Biochemist: The target is a nucleotidyltransferase domain-containing protein from Candidatus Desantisbacteria: MKLFEEWQDRNEQGAKILKRCKAVLCDIVPNAELILYGSSARGKIDHESDIDILVLVNTLVDWNLTDTIRNAIYDISLEENVVISTIIREKSLWMSPDYCLLPLYQNINREGVMVK

The starting minibinder is: MNIERYLRRLYRKFKKLLEEASDSDPRLRRRIKIYLEYMERLLEDGSFDPDDARDFAWFYNYLKQFLYEYRELQ

Computed backbone of the complex, before any changes:
């Protein structure tokens, strides 16, 4: 994974949006981890780029938690006029052997940016 | 800032996603086209309901994850 500070230096507005997302997520689930991935993690976010995020939580991911997180992120995406794609997973499941073979896991492990 | 700008952005992203999914399941492509037609009607009528935009954003998220994450289209 890449360092957030180095990514932030090239993407100041994107970092503000991600920090806003992180703050909201931590209000919902205190120890939530937020990882940027995809084209935005590889390069600079422009006005037409999606922001692709993975949310890892240490609790059960059910419909109510998913709905709460998605609505909170949607509000930010609307206010900032940027599409934010959100994947929500239990950390223990994400770290399991079955997930290590998925293209997404491999891409995030290589290119992901953990949001501080 | 406003629902219209966000919905027009989603519309462009759905069109691009349909093009990138040209060889995908025909039922999936048909479903994407139905959403595009509905968005076109909303844009023409000036009907900018936040709940509609949110539903389109969620479906876009689902499609993007399905096509890119599991099929490695990018």
């Amino acid at each position: 994974m890449k360092l957030f500070e180095e990514w932030q230096d090239r993407n100041e507005q994107g970092a503000k949006i991600l920090k806003r997302c992180k703050a909201v997520l931590c209000d919902i689930v205190p120890n939530a981890e937020l990882i940027l991935y995809g084209s935005s993690a590889r390069g600079k976010i422009d006005h037409e780029s999606d922001i692709d995020i993975l949310v890892l939580v240490n609790t059960l991911v059910d419909w109510n938690l998913t709905d709460t997180i998605r609505n909170a992120i949607y509000d930010i995406s609307l206010e900032e006029n940027v599409v934010i794609s959100t994947i929500i997973r239990e950390k223990s499941l994400w770290m399991s052997p079955d997930y290590c073979l998925l293209p997404l896991y491999q891409n995030i492990n290589r290119e992901g940016v953990m949001v501080k | 800032m406003n629902i219209e700008r966000y919905l027009r952005r989603l519309y462009r992203k759905f069109k691009k996603l349909l093009e990138e999914a040209s060889d995908s399941d025909p039922r999936l492509r048909r479903r994407i086209k139905i959403y595009l037609e509905y968005m076109e009607r909303l844009l023409e009528d000036g009907s900018f309901d936040p709940d509609d935009a949110r539903d389109f954003a969620w479906f876009y998220n689902y499609l993007k994850q399905f096509l890119y994450e599991y099929r490695e289209l990018q």

Structural biologist: Every structure and effect we discuss comes from a computed prediction of the complex, and none is measured.

Biochemist: I'm worried R54H might wreck binding. Should I be?

Structural biologist: To a degree, yes: binding is predicted to worsen. In the binder's third helix, histidine keeps Arg54's contacts with target Tyr74 and adds a hydrogen bond to Asn71. However, binder Pro50 loses its backbone bond to Tyr74, while binder Asn61 and Gln65 switch partners. Perhaps the short ring seats the helix less well than a long, flexible chain.

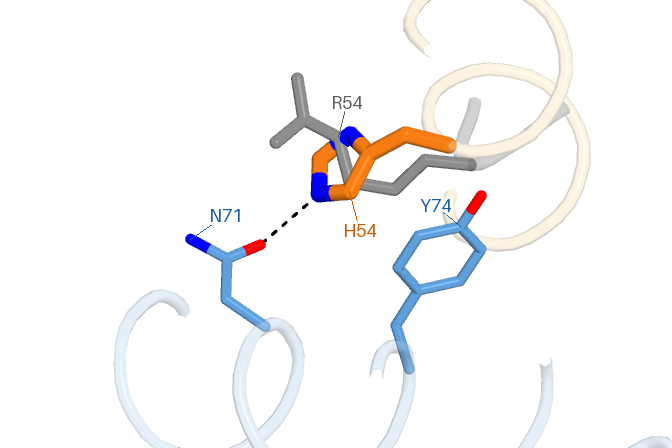
R54H beside target Asn71 and Tyr74, with the old side chain gray, the new one orange and target residues blue. Dashes in these pictures mark polar contacts in a single prediction; the text follows the consensus of the predictions, so the two can differ.

Biochemist: Does the E69L variant retain less affinity than the working design?

Structural biologist: No, its predicted affinity is about the same. Glu69, late in the third helix, rests against target Leu104. Leucine might seem a natural partner, but here it only grazes that residue. We keep glutamate.

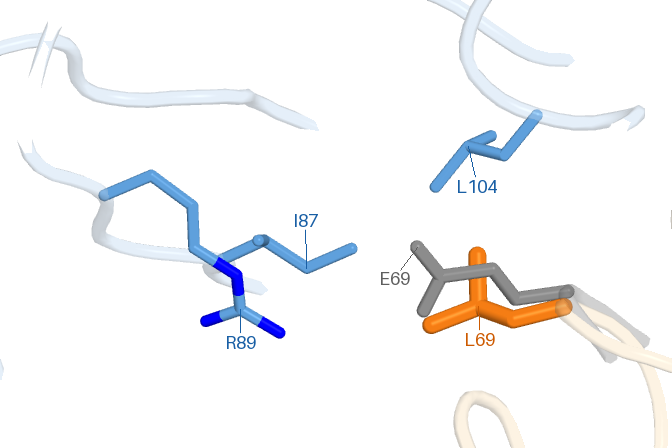
E69L with target Ile87, Arg89 and Leu104.

Biochemist: Could you tell me whether Q65N improves affinity?

Structural biologist: No, predicted affinity is steady. The shorter amide still touches target Ile87 but gives up Gln65's hydrogen bond to the backbone of target Thr86, so that bond seems dispensable. Glutamine stays.

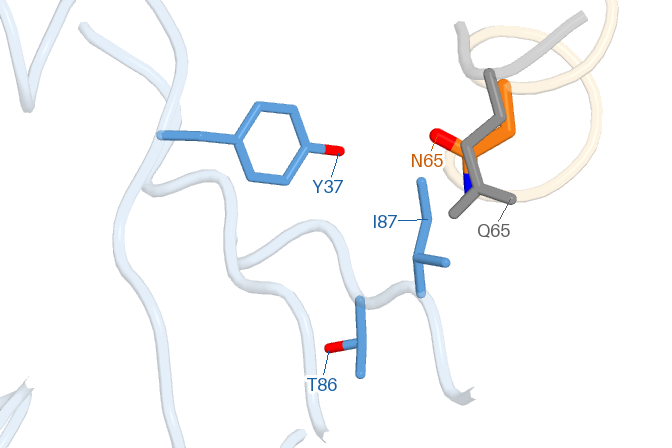
Q65N with target Tyr37, Thr86 and Ile87.

Biochemist: Should I worry about Y6F?

Structural biologist: No, it seems to leave predicted binding alone. Tyr6, in the first helix, lies against target Tyr74, Ser77 and Leu78. Phenylalanine preserves that packing without the hydrogen bond to Ser77, suggesting that the ring matters more than the hydroxyl. We keep tyrosine.

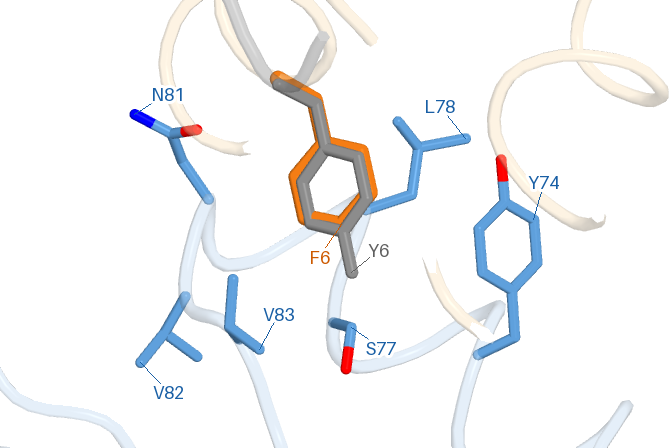
Y6F with target Tyr74, Ser77 and Leu78.

Biochemist: Does R9Y leave the binder with less affinity?

Structural biologist: Yes, it is predicted to retain less. Arg9 reaches from the first helix to form a salt bridge with target Glu48 and hydrogen bonds to the backbone of His47 and Asn81. Tyrosine lacks that charge and spread of donors, which may explain the loss, though this variant can't be placed reliably on the target.

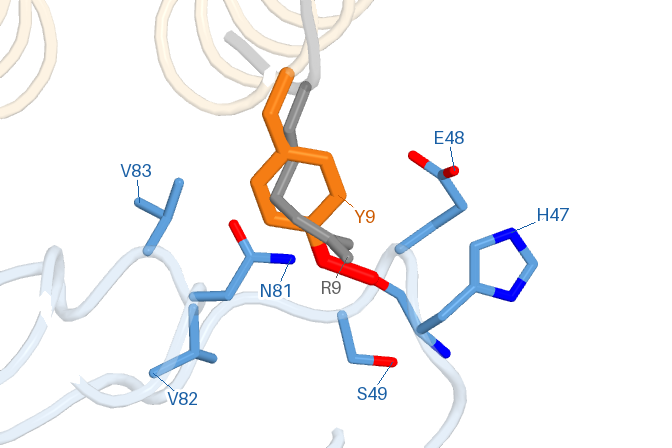
R9Y with target His47, Glu48, Asn81 and Val83.

Biochemist: Does E69D improve affinity?

Structural biologist: No, predicted affinity barely moves. The shorter aspartate makes no consistent contact with the target, while binder Tyr68 takes over the contact with target Leu104. Position 69 appears to contribute little in this setting, and the working design is unchanged.

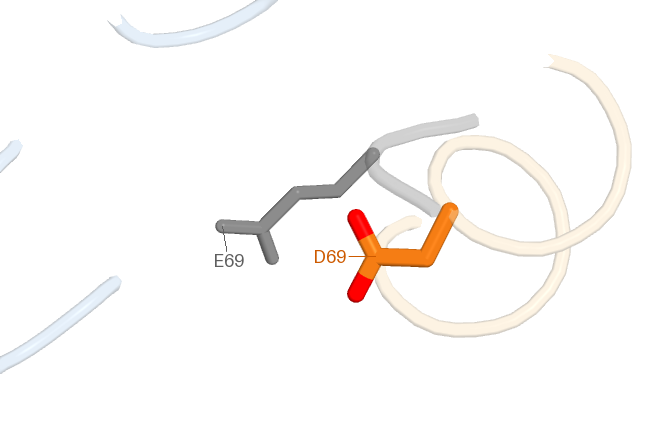
E69D, with the old binder laid onto the new pose and no target residue near enough to draw.

Biochemist: What about Y62E, Y68D and E69L together? Might they wreck binding?

Structural biologist: No, they are predicted to enhance it, and this becomes the working design. Neither third-helix tyrosine had a consistent target contact. Now Glu62 forms a salt bridge with target Arg70, and Asp68 hydrogen-bonds to target Tyr37, although it sits near the like charge of target Asp52. Leu69 settles against the target's hydrophobic Ile87, Trp94 and Leu104. Since E69L alone changed little, the leucine may need its new neighbours, but no single mutation can take the credit.

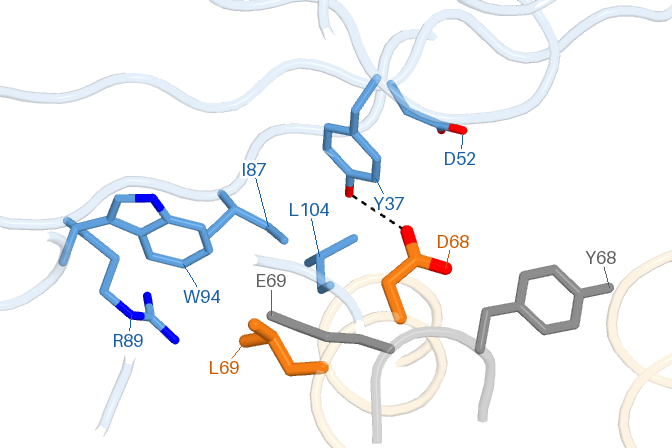
E69L and Y68D with target Tyr37, Asp52, Ile87, Trp94 and Leu104.

Biochemist: Does the K13S variant hold less affinity than that?

Structural biologist: No, it is predicted to hold more, so we carry it forward. Serine in the first helix trades Lys13's salt bridge with target Asp50 for a hydrogen bond and still touches Val83. Binder Arg9 takes over bonding to the backbone of target Glu48 and also reaches that of Ser49. The smaller side chain plausibly gives arginine room at this acidic loop.

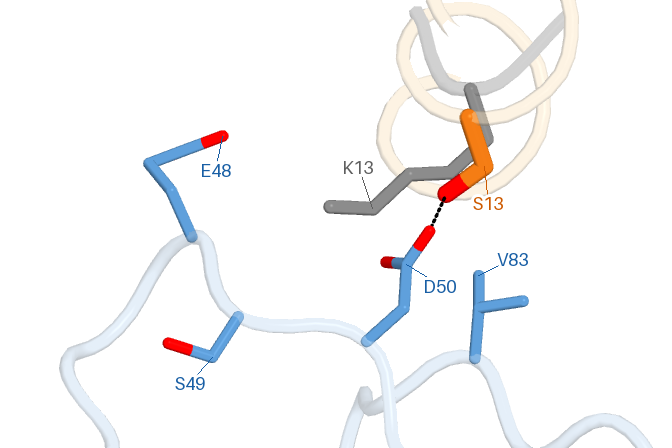
K13S with target Glu48, Ser49, Asp50 and Val83.

Biochemist: Can you tell me whether N61D improves affinity?

Structural biologist: No, predicted affinity drops. Asn61, midway along the third helix, touches target Arg70 and hydrogen-bonds to the backbone of Thr86. Aspartate gains a salt bridge with Arg70 but loses the backbone bond. A neutral group able to donate a hydrogen bond probably suits this strand edge better than a carboxylate.

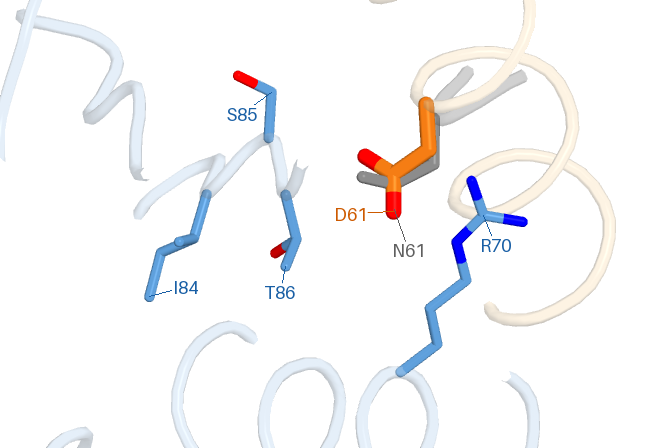
N61D with target Arg70, Ser85 and Thr86.

Biochemist: Should I be concerned about combining R12K, K64F and L73E?

Structural biologist: Yes, binding is predicted to worsen sharply. Lys12 hardly reaches target Glu48, Arg12's salt-bridge partner. Phe64 lies against target Tyr37, Ser85 and Ile87 but forfeits Lys64's salt bridge with Asp52. In the binder's tail, Glu73 abandons Leu73's contact with target Pro103 and approaches the negative Glu111. Each change looks electrostatically unfavorable, but their shares can't be separated.

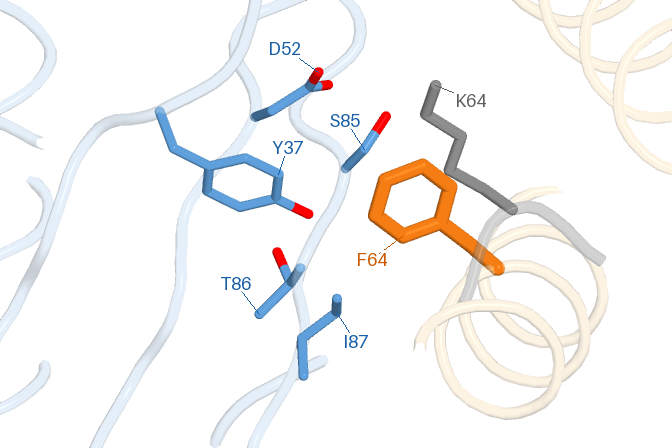
K64F with target Tyr37, Asp52, Ser85 and Ile87.

Biochemist: Does E72N retain less affinity?

Structural biologist: No, about the same is predicted. This tail residue leans on target Pro103 as either glutamate or asparagine, so its charge seems unimportant. Glu72 stays.

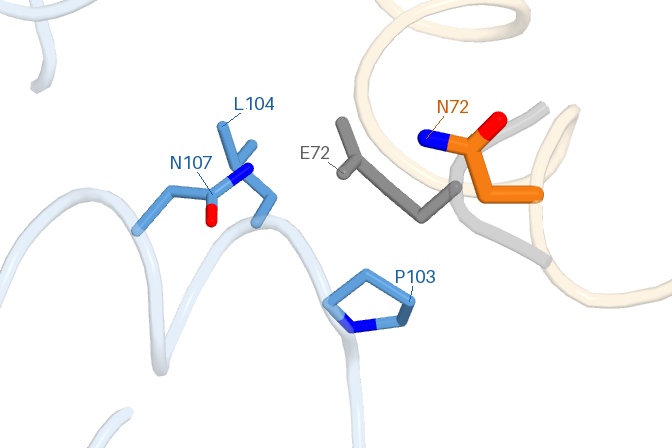
E72N with target Pro103, Leu104 and Asn107.

Biochemist: Is affinity any better with R54K?

Structural biologist: No, it is steady in the prediction. Lysine keeps the contacts with target Tyr74 but drops the hydrogen bond to Asn71 and the salt bridge with Asp75 that Arg54 now makes. Taken with the histidine result, that suggests a long, positive chain along Tyr74 counts for more than those polar links. We keep arginine.

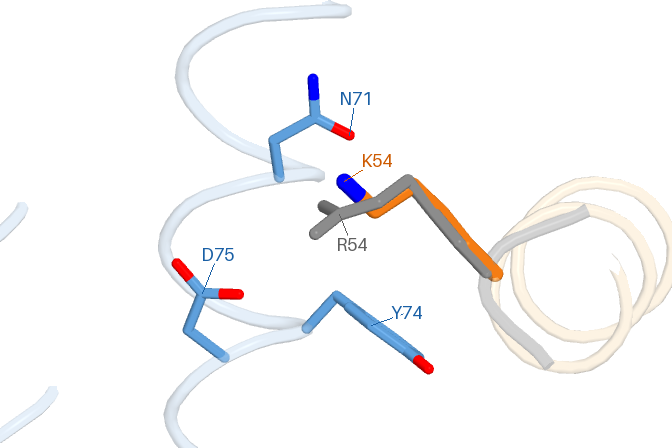
R54K with target Asn71, Tyr74 and Asp75.

Biochemist: Might K64N on its own damage binding?

Structural biologist: Yes, predicted binding is far worse. Asparagine hydrogen-bonds to target Ser85 but loses the salt bridge with Asp52. Binder Asp68 also lets go of target Tyr37, and binder Gln65 of Arg89. Lysine may offset the repulsion between binder Asp68 and target Asp52, which would also fit the poor result of the design containing K64F.

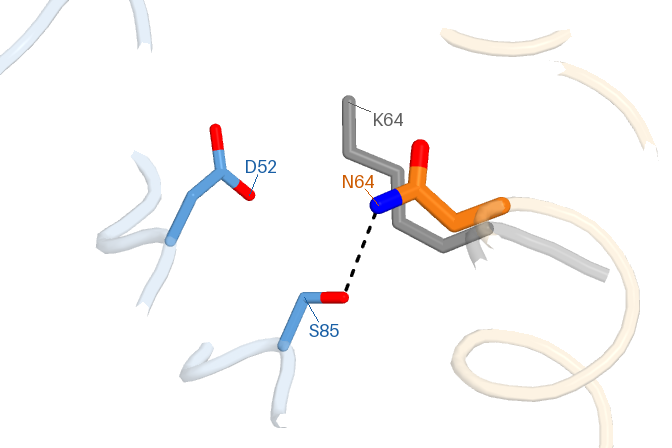
K64N with target Asp52 and Ser85.

Biochemist: Does the P50N variant retain less affinity?

Structural biologist: No, it is predicted to hold more, and it becomes the working design. Pro50, early in the third helix, only skims target Tyr74. Asparagine both lies against that tyrosine and hydrogen-bonds to it, and binder Ala53 joins the packing. This closer fit apparently outweighs the loss of binder Arg54's hydrogen bonds and of binder Ile3's contact with target Leu78.

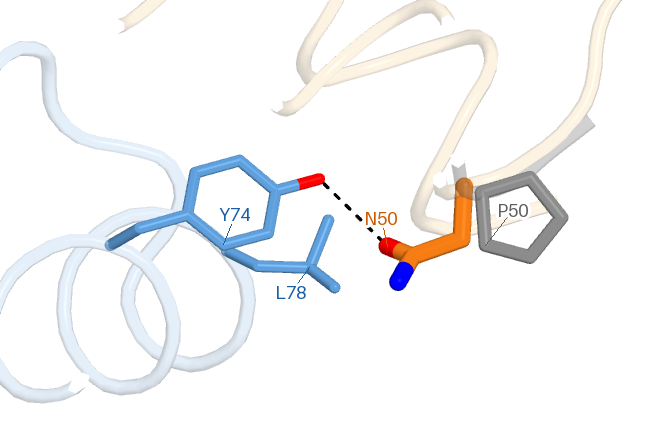
P50N with target Tyr74 and Leu78.

Biochemist: Do R5Y, R54E and L69M together improve affinity?

Structural biologist: No, predicted affinity drops steeply. In the working design, Arg5 touches target Asn81, Arg54 lies along Tyr74, and Leu69 meets Ile87, Trp94 and Leu104. The variant has no dependable placement, so contacts can't explain the loss. Glu54 might be repelled by target Asp75, but none of these mutations is tested alone.

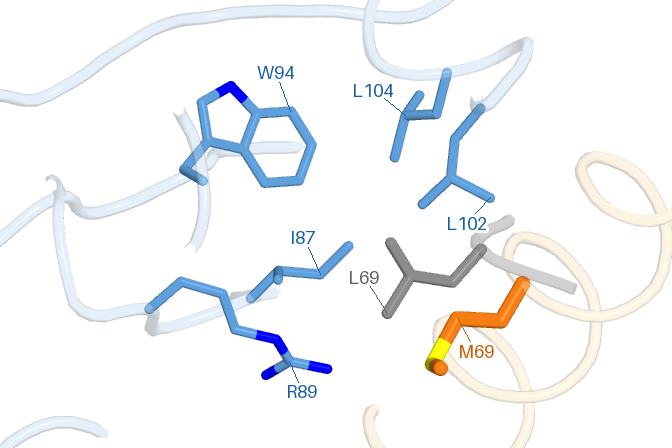
L69M, with the variant laid onto the earlier design's pose, near target Ile87, Trp94 and Leu104.

Biochemist: Is N61S cause for worry?

Structural biologist: No, predicted binding is essentially unchanged. Serine preserves both the contact with target Arg70 and the hydrogen bond to the Thr86 backbone. Like asparagine, and unlike aspartate, it is a neutral donor, which supports the earlier reading. Asn61 stays.

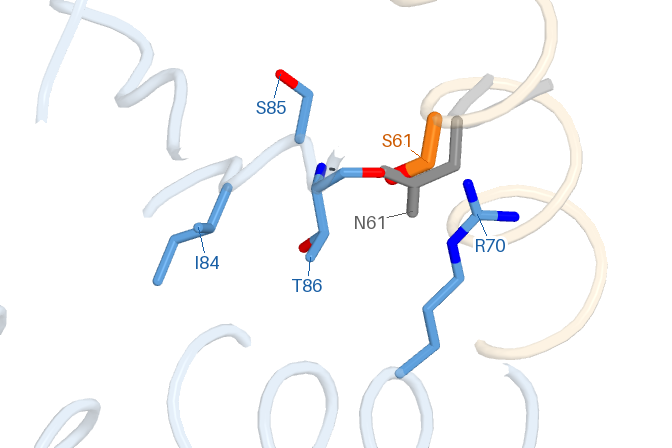
N61S with target Arg70, Ser85 and Thr86.

Biochemist: Does Y6F cost affinity in the current working design?

Structural biologist: No, it is again predicted to retain about the same. Tyr6 no longer hydrogen-bonds to target Ser77 anyway, and either ring covers Tyr74, Ser77 and Leu78. We keep tyrosine.

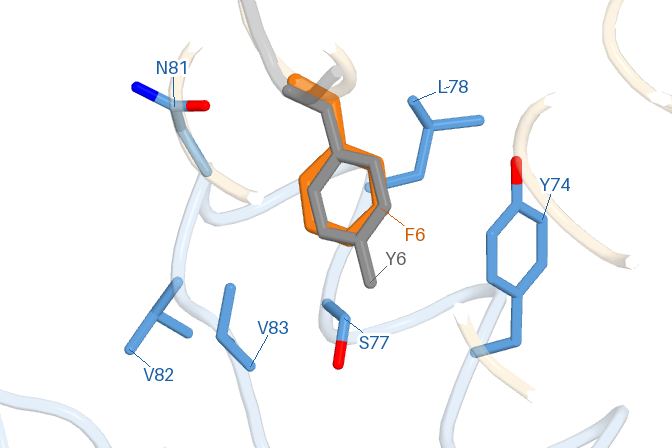
Y6F with target Tyr74, Ser77, Leu78 and Val83.

Biochemist: And does Y6K improve affinity?

Structural biologist: No, predicted affinity falls a long way, and the binder's position on the target becomes uncertain. Since phenylalanine is tolerated, the likely problem is replacing an aromatic ring with a flexible, charged chain against the largely nonpolar surface of target Tyr74 and Leu78.

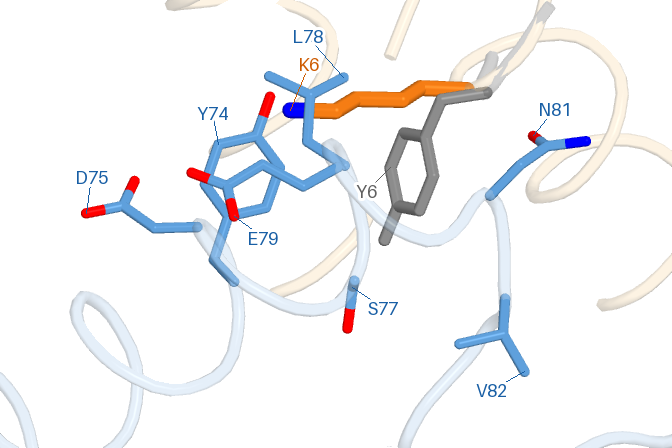
Y6K, with the variant laid onto the earlier design's pose, near target Tyr74, Ser77 and Leu78.

Biochemist: Which design comes out best overall?

Structural biologist: The one carrying K13S, P50N, Y62E, Y68D and E69L. It is predicted to bind far better than the start, with a confidently modelled interface. Its sequence is: MNIERYLRRLYRSFKKLLEEASDSDPRLRRRIKIYLEYMERLLEDGSFDNDDARDFAWFYNELKQFLDLYRELQ

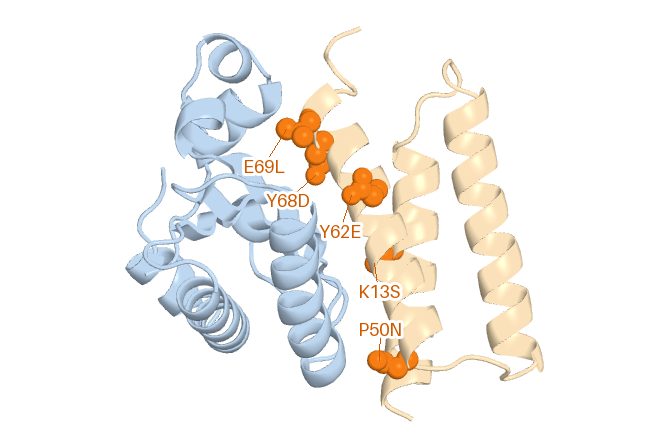
The whole final complex, with the target pale blue, the binder pale orange and side chains that differ from the start as orange spheres.

Biochemist: So what does this target want from a binder?

Structural biologist: The predictions favor close packing around target Tyr74 and Leu78, with an aromatic ring at binder position 6, asparagine at 50 and arginine or lysine at 54. At the acidic loop bearing target Glu48 and Asp50, they favor arginine at binder position 9 beside a small serine at 13, with Arg12 also pairing with Glu48.

Along the third helix, they favor a neutral hydrogen-bond donor at 61 and lysine at 64, although the lysine's salt bridge with target Asp52 isn't evident in the final model. Binder Glu62, Asp68 and Leu69 are supported as a set, meeting target Arg70, Tyr37 and the hydrophobic patch around Trp94, respectively. Binder positions 65 and 72 tolerate asparagine.

The substitutions to avoid, by these predictions, are lysine at 6, tyrosine at 9, histidine at 54, aspartate at 61 and asparagine at 64. A new salt bridge or hydrogen bond is no guarantee of a predicted gain when it displaces a better-fitting contact.